Target, heat shock protein HspQ: MIFHLGQIVEHVRFGYRGVVYHCDEEFSLTEEWYDEMAKSKPPKNKPWYGVLVHGSNSATYVAQRHLTLSRNKSRIEHPDVVYYFDEFDGFEYRPRQLN

Starting antibody Fv, numbered sequentially along its heavy (H:) and light (L:) chains, with target residues unprefixed: VH: EVQLVESGGGLVQPGRSLRLSCTTSGFAFRYDDISWFRQAPGKGLEWVGFIRHIMLRGTAEYAAFVKGRFTISRDDSRSIAYLQMTSLKPEDTAVYYCSRWPLSLFYEAYWGQGTLVTVSS VL: DILMTQTPLSLSVTPGQPASISCKSSQSLRLSEVIDLLYWYLQKPGQSPQLLIYEASNRLSGVPERFSGSGSGTDFTLKIRRVEAEDVGVYYCMQNKRTPWTFGQGTKVEIK

Here is the predicted structure of the unmutated complex.
Amino acid sequence: MIFHLGQIVEHVRFGYRGVVYHCDEEFSLTEEWYDEMAKSKPPKNKPWYGVLVHGSNSATYVAQRHLTLSRNKSRIEHPDVVYYFDEFDGFEYRPRQLN
Amino acid sequence: EVQLVESGGGLVQPGRSLRLSCTTSGFAFRYDDISWFRQAPGKGLEWVGFIRHIMLRGTAEYAAFVKGRFTISRDDSRSIAYLQMTSLKPEDTAVYYCSRWPLSLFYEAYWGQGTLVTVSS
Amino acid sequence: DILMTQTPLSLSVTPGQPASISCKSSQSLRLSEVIDLLYWYLQKPGQSPQLLIYEASNRLSGVPERFSGSGSGTDFTLKIRRVEAEDVGVYYCMQNKRTPWTFGQGTKVEIK
């Protein structure tokens, strides 16, 4: 896996930024979802990431090859950031610890 | 084929409760956000709220006018979303629609046909 | 809240002539250089709303090519190149960038 929880990423084609809140070593959704949503047929045996999309209420599930680290490290505006992260160090977010 | 069908509407007295269902098929329901909208007779469209997919823990958000009276829930095993309405008022009279919002910003939203709720004495 | 303002609110069009509907938002709907979170719906008489355009400019599959969406940021336009009788109804713009999701007031399109 190239990315980890709390990293700020950018979609290489669509240009949106977000924060990684979920990491899978391989594709973990259904074949039905893949057939409907993954039109470019990215490899399923490579990492996939859940991303909270900056400036929206939405999340995406994105193959590793479609993400890059974002040059813009400013905070991610998304209502769910506070549920997954408890600190931002100016570069990336720290995953919230379970008690 | 993607389908959403709203049901459970009807005539109900003010102050009472009603539960609407959004029955879905033809897509991976558990990975879609489900949104509710409404339209009062002769009026424009209004967002009611949504419930998020399982990867965002199924949390819900609501428009201010529901003020704790409406609750959105989902049953991922049956591919059904619900709108539980309580303390109904005449101004809640509307056709209620559900729609899907996939776990992808580029995919089209789909809407149901709507179910009419009439709140009257 | 993001306010959505449509103009005109009513439009009478001779069949075969173009129509243009403006939607302005009180805040930018831009998510990226290629995505604005703006949607256009048509509600035909007696029917539920139907999506025409998603993310400002993308036609939904099955929507006639005479419909086009354009604009970015706060200013958006829906155009119908050549209005047909089946295009009669109320057109709404909607944003889903920020809750509450909000609609424009609607533009009623009629054939004269």

All structures and binding effects here are computed predictions, not measurements.

## Variant 1

H:Met55 in CDR-H2 packs against His22 and Tyr61, its backbone hydrogen-bonding to Tyr84. L:Leu31 in CDR-L1 rests on Tyr16, Val53 and Gly55. Does replacing H:Met55 with Lys and L:Leu31 with Gln leave less predicted affinity than the start?

Yes, far less, and no reliable binding arrangement emerges. Both replacements put polar groups on largely hydrophobic surfaces, so either could be responsible.

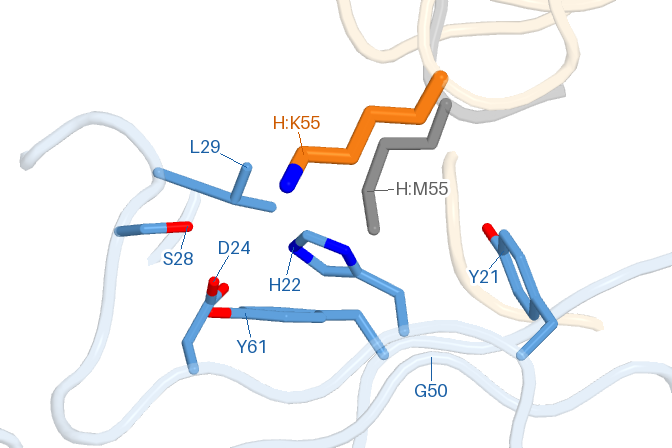
H:Met55 to Lys near His22 and Tyr61, with the old side chain gray, the new one orange and target residues blue. Each close-up shows one of several predicted models, with close polar atoms joined by dashes; some don't hold up in repeat predictions, and the text doesn't count them.

## Variant 2

H:Leu103 in CDR-H3 touches Trp33, Ala59 and Tyr61. Is H:Leu103 to Glu a good idea or a bad one?

Bad idea: predicted binding drops. Glutamate keeps only Ala59, and a hydrogen bond gained between H:Glu61 and Asn57 does not compensate. The aromatic rings probably make a poor home for a carboxylate.

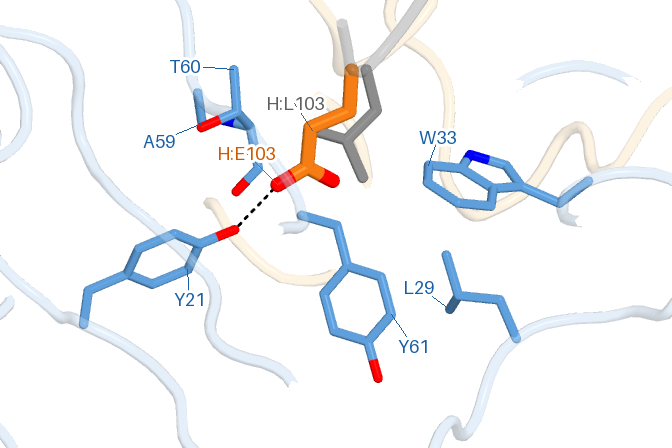
H:Leu103 to Glu beside Trp33, Ala59 and Tyr61.

## Variant 3

L:Trp101 in CDR-L3 has no lasting target contact. Would swapping in L:Trp101 to Tyr improve predicted binding?

Yes, and this becomes the running best. Tyrosine packs against Asn57, as does H:Arg52, while H:Ser104 gains Thr60 and a backbone-to-backbone hydrogen bond with Ala59. L:Lys97 loses packing on Gly55, and L:Thr99 its bond to Asn57. The smaller ring may let CDR-H3 settle against the target's strand.

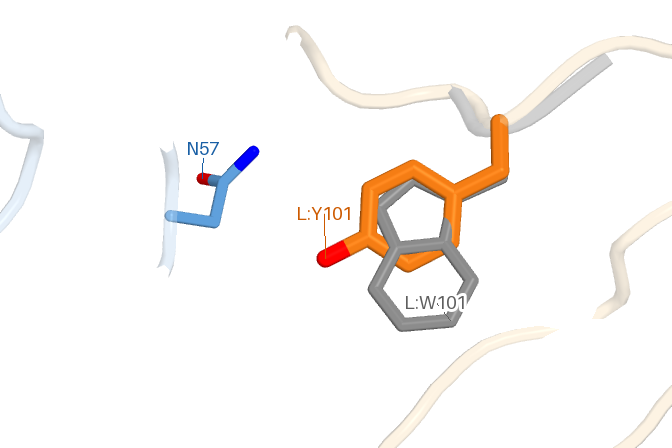
L:Trp101 to Tyr beside Asn57.

## Variant 4

H:Leu56 in CDR-H2 lies against Tyr21, Leu52, Ala59 and Tyr84. Does H:Leu56 to Ile retain less predicted affinity than the running best?

Yes, it retains less. Isoleucine trades Leu52 and Ala59 for Asp80, and H:Ser104 loses Thr60 and its bond to the Tyr61 backbone. Since the residues are isomers, shape probably matters: branching nearer the backbone changes the fit.

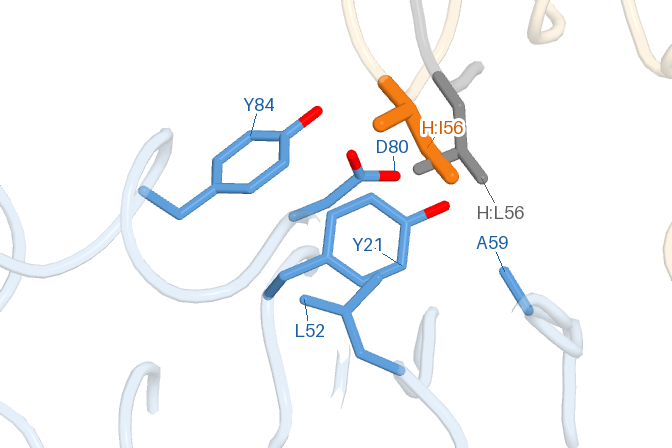
H:Leu56 to Ile among Tyr21, Leu52, Ala59, Asp80 and Tyr84.

## Variant 5

L:Ser32 in CDR-L1 hydrogen-bonds to the Phe14 backbone and sits against Gly15. Is L:Ser32 to Tyr a good idea for binding?

No, predicted binding falls steeply. The ring reaches Tyr16, but the bond to Phe14 disappears, and H:Ser104 lets go of Thr60 and Tyr61. A spot so near the target's backbone seems to need a small hydrogen-bonding group.

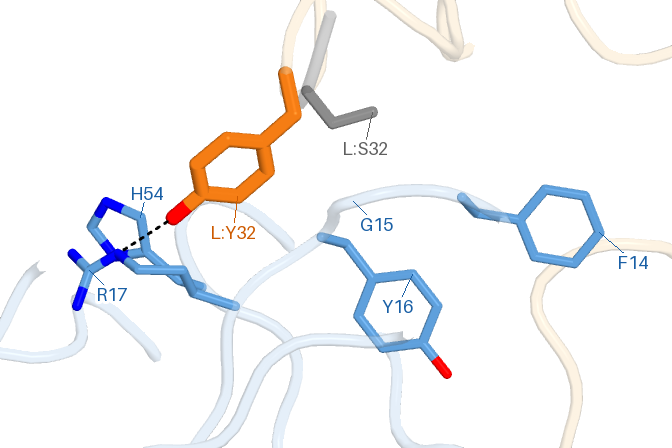
L:Ser32 to Tyr near Phe14, Gly15 and Tyr16.

## Variant 6

L:Leu31 covers Tyr16, Val53 and Gly55. Would trading the running best for L:Leu31 to Gly improve our hit?

No, it is a predicted setback. Glycine only grazes His54 and Gly55, and L:Ser32 exchanges its Phe14 bond for bonds to Arg17 and His54. Leucine likely both buries hydrophobic surface and holds this loop in place.

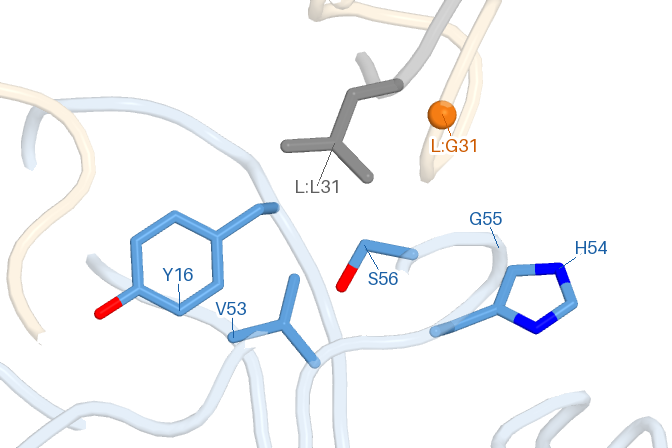
L:Leu31 to Gly near Tyr16, Val53, His54 and Gly55.

## Variant 7

H:Ala28 in CDR-H1 packs against Trp33, in a target helix. Does H:Ala28 to Asn retain less predicted affinity?

Yes, it does. Asparagine touches Thr30 instead, and H:Ser104 loses its hold on Ala59, Thr60 and Tyr61. The larger side chain may not fit beside the helix, shifting the heavy chain.

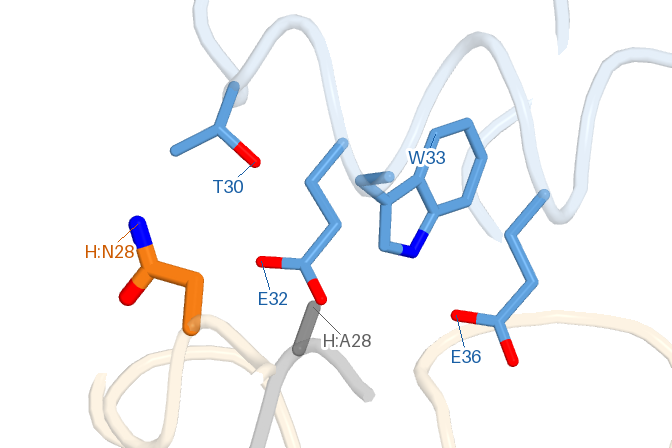
H:Ala28 to Asn near Thr30, Glu32 and Trp33.

## Variant 8

L:Ser32 again starts out bonded to the Phe14 backbone and touching Gly15. How about L:Ser32 to Leu: good idea or bad?

Bad idea: predicted binding drops sharply, with no dependable placement on the target. Leucine adds bulk and lacks a hydroxyl, supporting the inference that this site needs something small and polar.

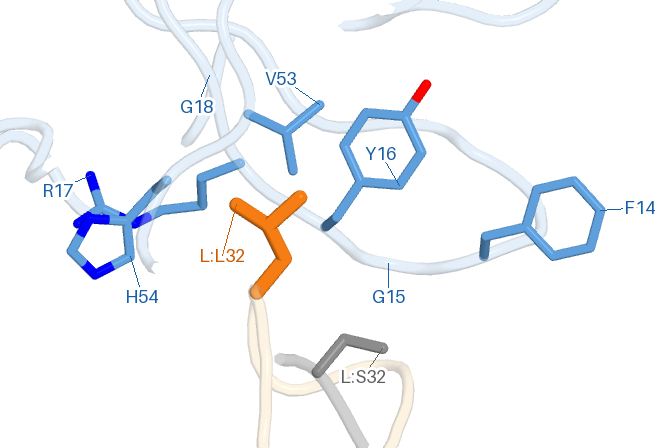
L:Ser32 to Leu, laid onto the earlier design's pose near Phe14, Gly15 and Tyr16.

## Variant 9

H:Trp101 in CDR-H3 just brushes Ser58, while L:Arg98 in CDR-L3 forms a salt bridge with Glu77. Would H:Trp101 to Lys with L:Arg98 to Lys improve on the running best?

Yes, it is a predicted improvement, and both are carried forward. H:Lys101 hydrogen-bonds to Ser58, and H:Phe50 takes over from H:Arg52 against Asn57. L:Lys98 gives up the salt bridge and only skims Asn57. The new hydrogen bond is a plausible cause, but this pair alone cannot assign credit.

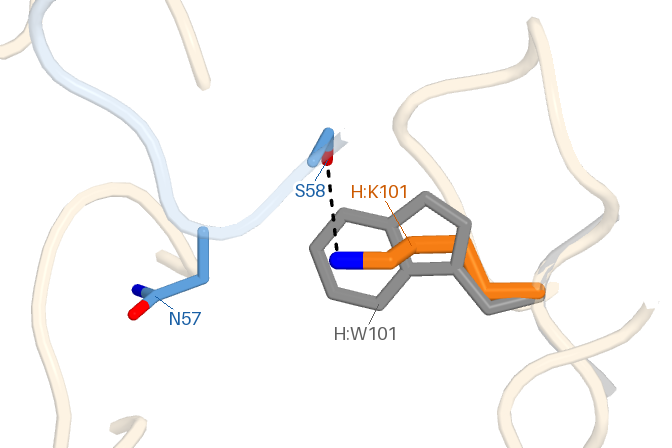
H:Trp101 to Lys beside Asn57 and Ser58.

## Variant 10

L:Ile35 in CDR-L1 packs against Phe14, on a target loop. Does L:Ile35 to Thr retain less predicted affinity?

Yes, much less. Threonine hardly reaches the ring, and contacts with Thr30, Leu52 and Gly55 vanish elsewhere. Shorter and more polar, it probably weakens a hydrophobic anchor that positions the wider interface.

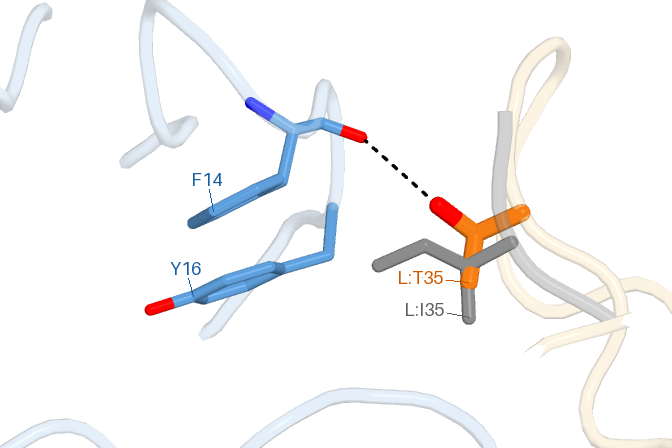
L:Ile35 to Thr near Phe14 and Tyr16.

## Variant 11

H:Tyr31 in CDR-H1 leans on Leu29, Thr30 and Trp33. Is H:Tyr31 to Phe a good idea or a bad one?

Neither, really. Predicted binding holds steady, and the running best stays. Phenylalanine keeps the same partners, suggesting that the ring does the work and the hydroxyl is dispensable.

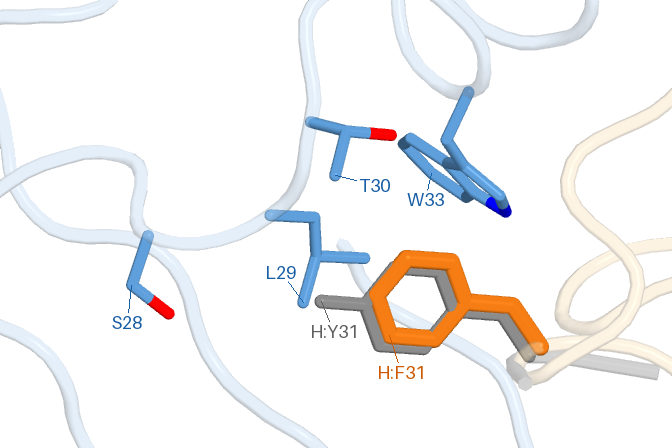
H:Tyr31 to Phe beside Leu29, Thr30 and Trp33.

## Variant 12

H:Leu105 in CDR-H3 touches Met37, and L:Lys97 in CDR-L3 hydrogen-bonds to the Gly55 backbone. Would H:Leu105 to Trp with L:Lys97 to Gln improve our hit?

No, the predicted change is lateral, and neither is kept. Tryptophan still touches Met37. Glutamine merely brushes Gly55, Ser56 and Asn57, while L:Tyr101 gains a hydrogen bond to Asn57. Both sites may be tolerant, or opposing effects may cancel.

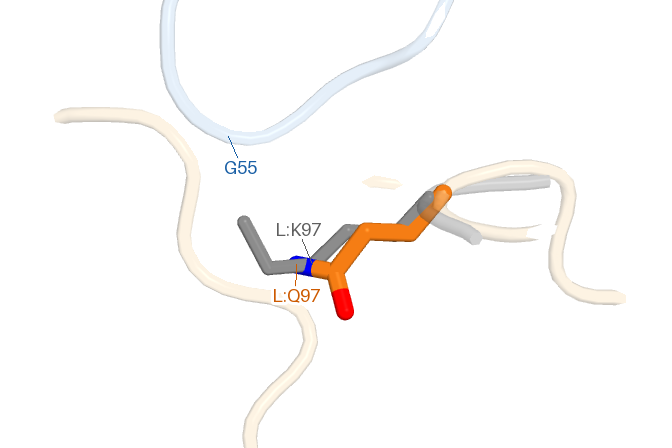
L:Lys97 to Gln beside Gly55.

## Variant 13

In the running best, H:Ala28 touches Glu32 and Trp33. Does H:Ala28 to Ser retain less predicted affinity?

No, about the same, so alanine stays. Serine hydrogen-bonds to Thr30, Glu32 and the Trp33 backbone, perhaps just repaying the cost of taking its hydroxyl out of water. Together with the asparagine result, this suggests that size matters more than polarity here.

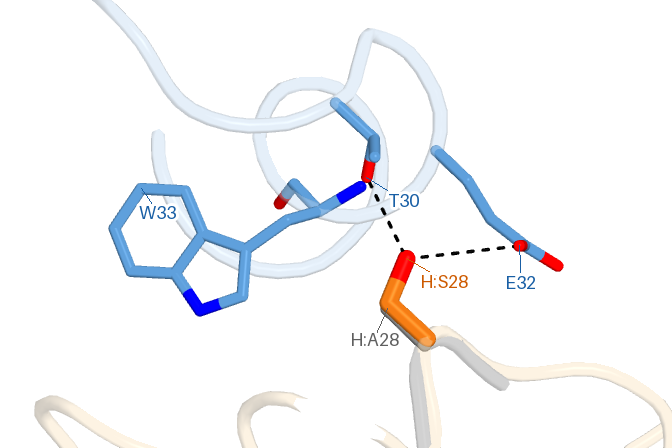
H:Ala28 to Ser beside Thr30, Glu32 and Trp33.

## Variant 14

H:Lys101 hydrogen-bonds to Ser58. Is H:Lys101 to Trp, with L:Lys98 left in place, a good idea?

No, predicted binding drops. Tryptophan finds no stable partner on the target. This isolates H:Lys101 as a contributor in variant 9, probably because its flexible side chain brings a hydrogen-bond donor to a polar patch.

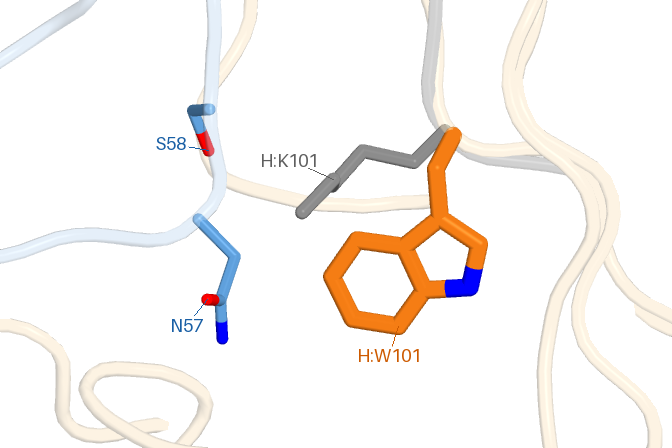
H:Lys101 to Trp beside Asn57 and Ser58.

## Variant 15

H:Arg52 in CDR-H2 packs against Asp80 and forms a salt bridge with it. Would swapping in H:Arg52 to Gln improve predicted binding?

Yes, and it becomes the running best. Glutamine hydrogen-bonds to Asp80, while H:Arg57 takes up the salt bridge and packs against Tyr83. The H:Met55 backbone bond moves from Tyr84 to Tyr21, and H:Leu56 loses Leu52. A shorter, neutral residue may free Asp80 for the better-placed arginine.

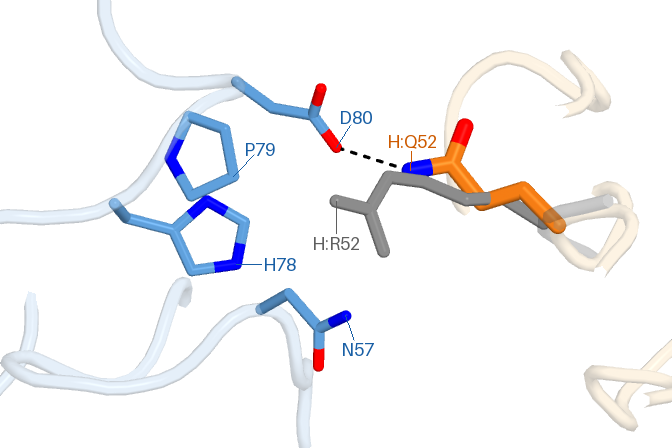
H:Arg52 to Gln near Asn57 and Asp80.

## Variant 16

H:Leu56 now touches Tyr21, Ala59 and Tyr84, and H:Pro102 in CDR-H3 touches Met37. Does H:Leu56 to Phe with H:Pro102 to Ser retain less predicted affinity?

Yes, far less. Phenylalanine loses Tyr84 and H:Met55 loses its bond to Tyr21, although serine still meets Met37. The ring may fit poorly, losing proline may loosen CDR-H3, or both.

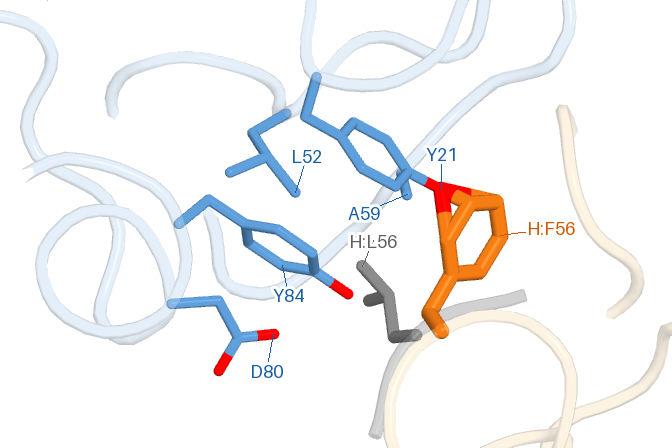
H:Leu56 to Phe among Tyr21, Ala59 and Tyr84.

## Variant 17

H:Leu56 has those same partners, while L:Ser32 bonds to the Phe14 backbone and touches Gly15 and Tyr16. Is H:Leu56 to Val with L:Ser32 to Thr a good idea or a bad one?

Bad idea: predicted binding declines. Valine keeps Tyr21, trades Ala59 for Leu52 and Asp80, and meets Tyr84 through a backbone hydrogen bond. Threonine keeps the Phe14 bond but loses Gly15. H:Lys101 and L:Tyr101 both lose hydrogen bonds to Asn57. Valine's early branching recalls isoleucine's, but either replacement could be the cause.

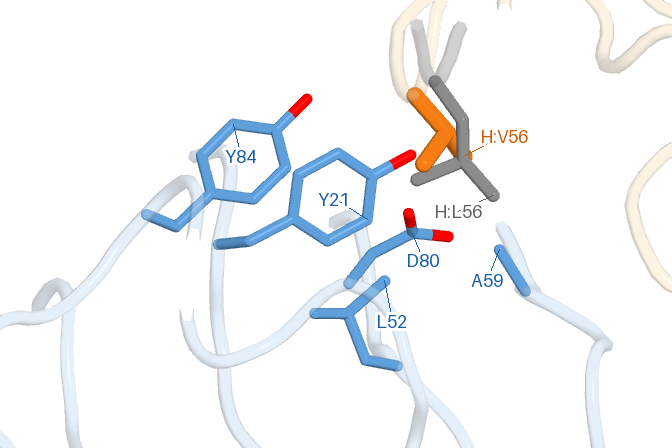
H:Leu56 to Val among Tyr21, Leu52, Ala59, Asp80 and Tyr84.

## Variant 18

L:Val34 in CDR-L1 packs against Phe14. Would L:Val34 to Gly improve on the running best?

No, it is predicted to be a sideways move, and valine stays. Glycine makes no lasting contact, and L:Ser32 loses Gly15. L:Ile35 probably supplies the packing on Phe14 that matters most.

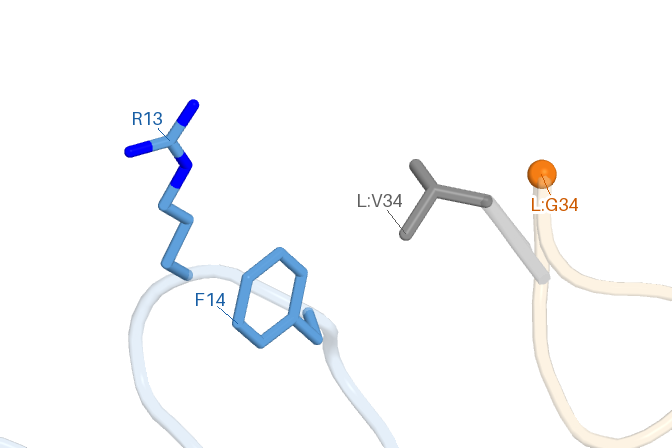
L:Val34 to Gly near Arg13 and Phe14.

## The overall best

Variant 15 is the best design, with a confidently modelled interface and far better predicted binding than the start. It carries L:Trp101 to Tyr, H:Trp101 to Lys, L:Arg98 to Lys and H:Arg52 to Gln.

Its sequence is: VH: EVQLVESGGGLVQPGRSLRLSCTTSGFAFRYDDISWFRQAPGKGLEWVGFIQHIMLRGTAEYAAFVKGRFTISRDDSRSIAYLQMTSLKPEDTAVYYCSRKPLSLFYEAYWGQGTLVTVSS VL: DILMTQTPLSLSVTPGQPASISCKSSQSLRLSEVIDLLYWYLQKPGQSPQLLIYEASNRLSGVPERFSGSGSGTDFTLKIRRVEAEDVGVYYCMQNKKTPYTFGQGTKVEIK

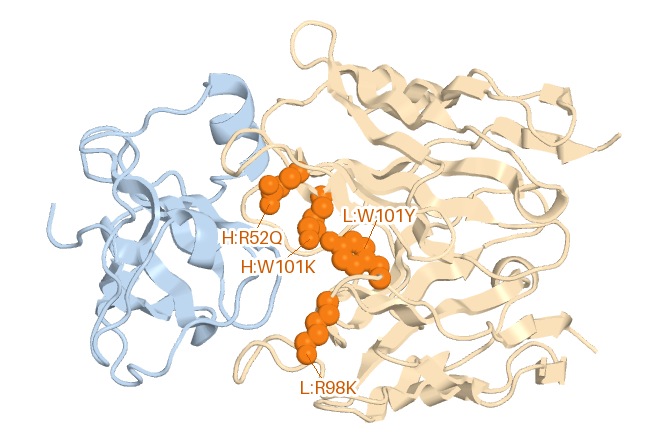
The final complex, with the target pale blue, the binder pale orange and side chains that differ from the start as orange spheres.

## What HspQ wants from a binder

The predictions favor well-fitted hydrophobic side chains on the target's aromatic patches: H:Leu103 against Trp33 and Tyr61, H:Leu56 between Tyr21 and Tyr84, L:Leu31 over Tyr16 and Val53, and L:Ile35 on Phe14. Tight spots favor small residues, with serine at L:32 bonding to the Phe14 backbone and alanine or serine at H:28. Either tyrosine or phenylalanine serves at H:31, and the L:Val34 side chain appears dispensable.

Around Asn57 and Ser58, the predictions prefer H:Lys101 and L:Tyr101 to tryptophans. At Asp80 they favor neutral H:Gln52 alongside a salt bridge from H:Arg57. They disfavor charge at H:103, shrinking L:31 or L:35, bulk at L:32 or H:28, and branching near the backbone at H:56.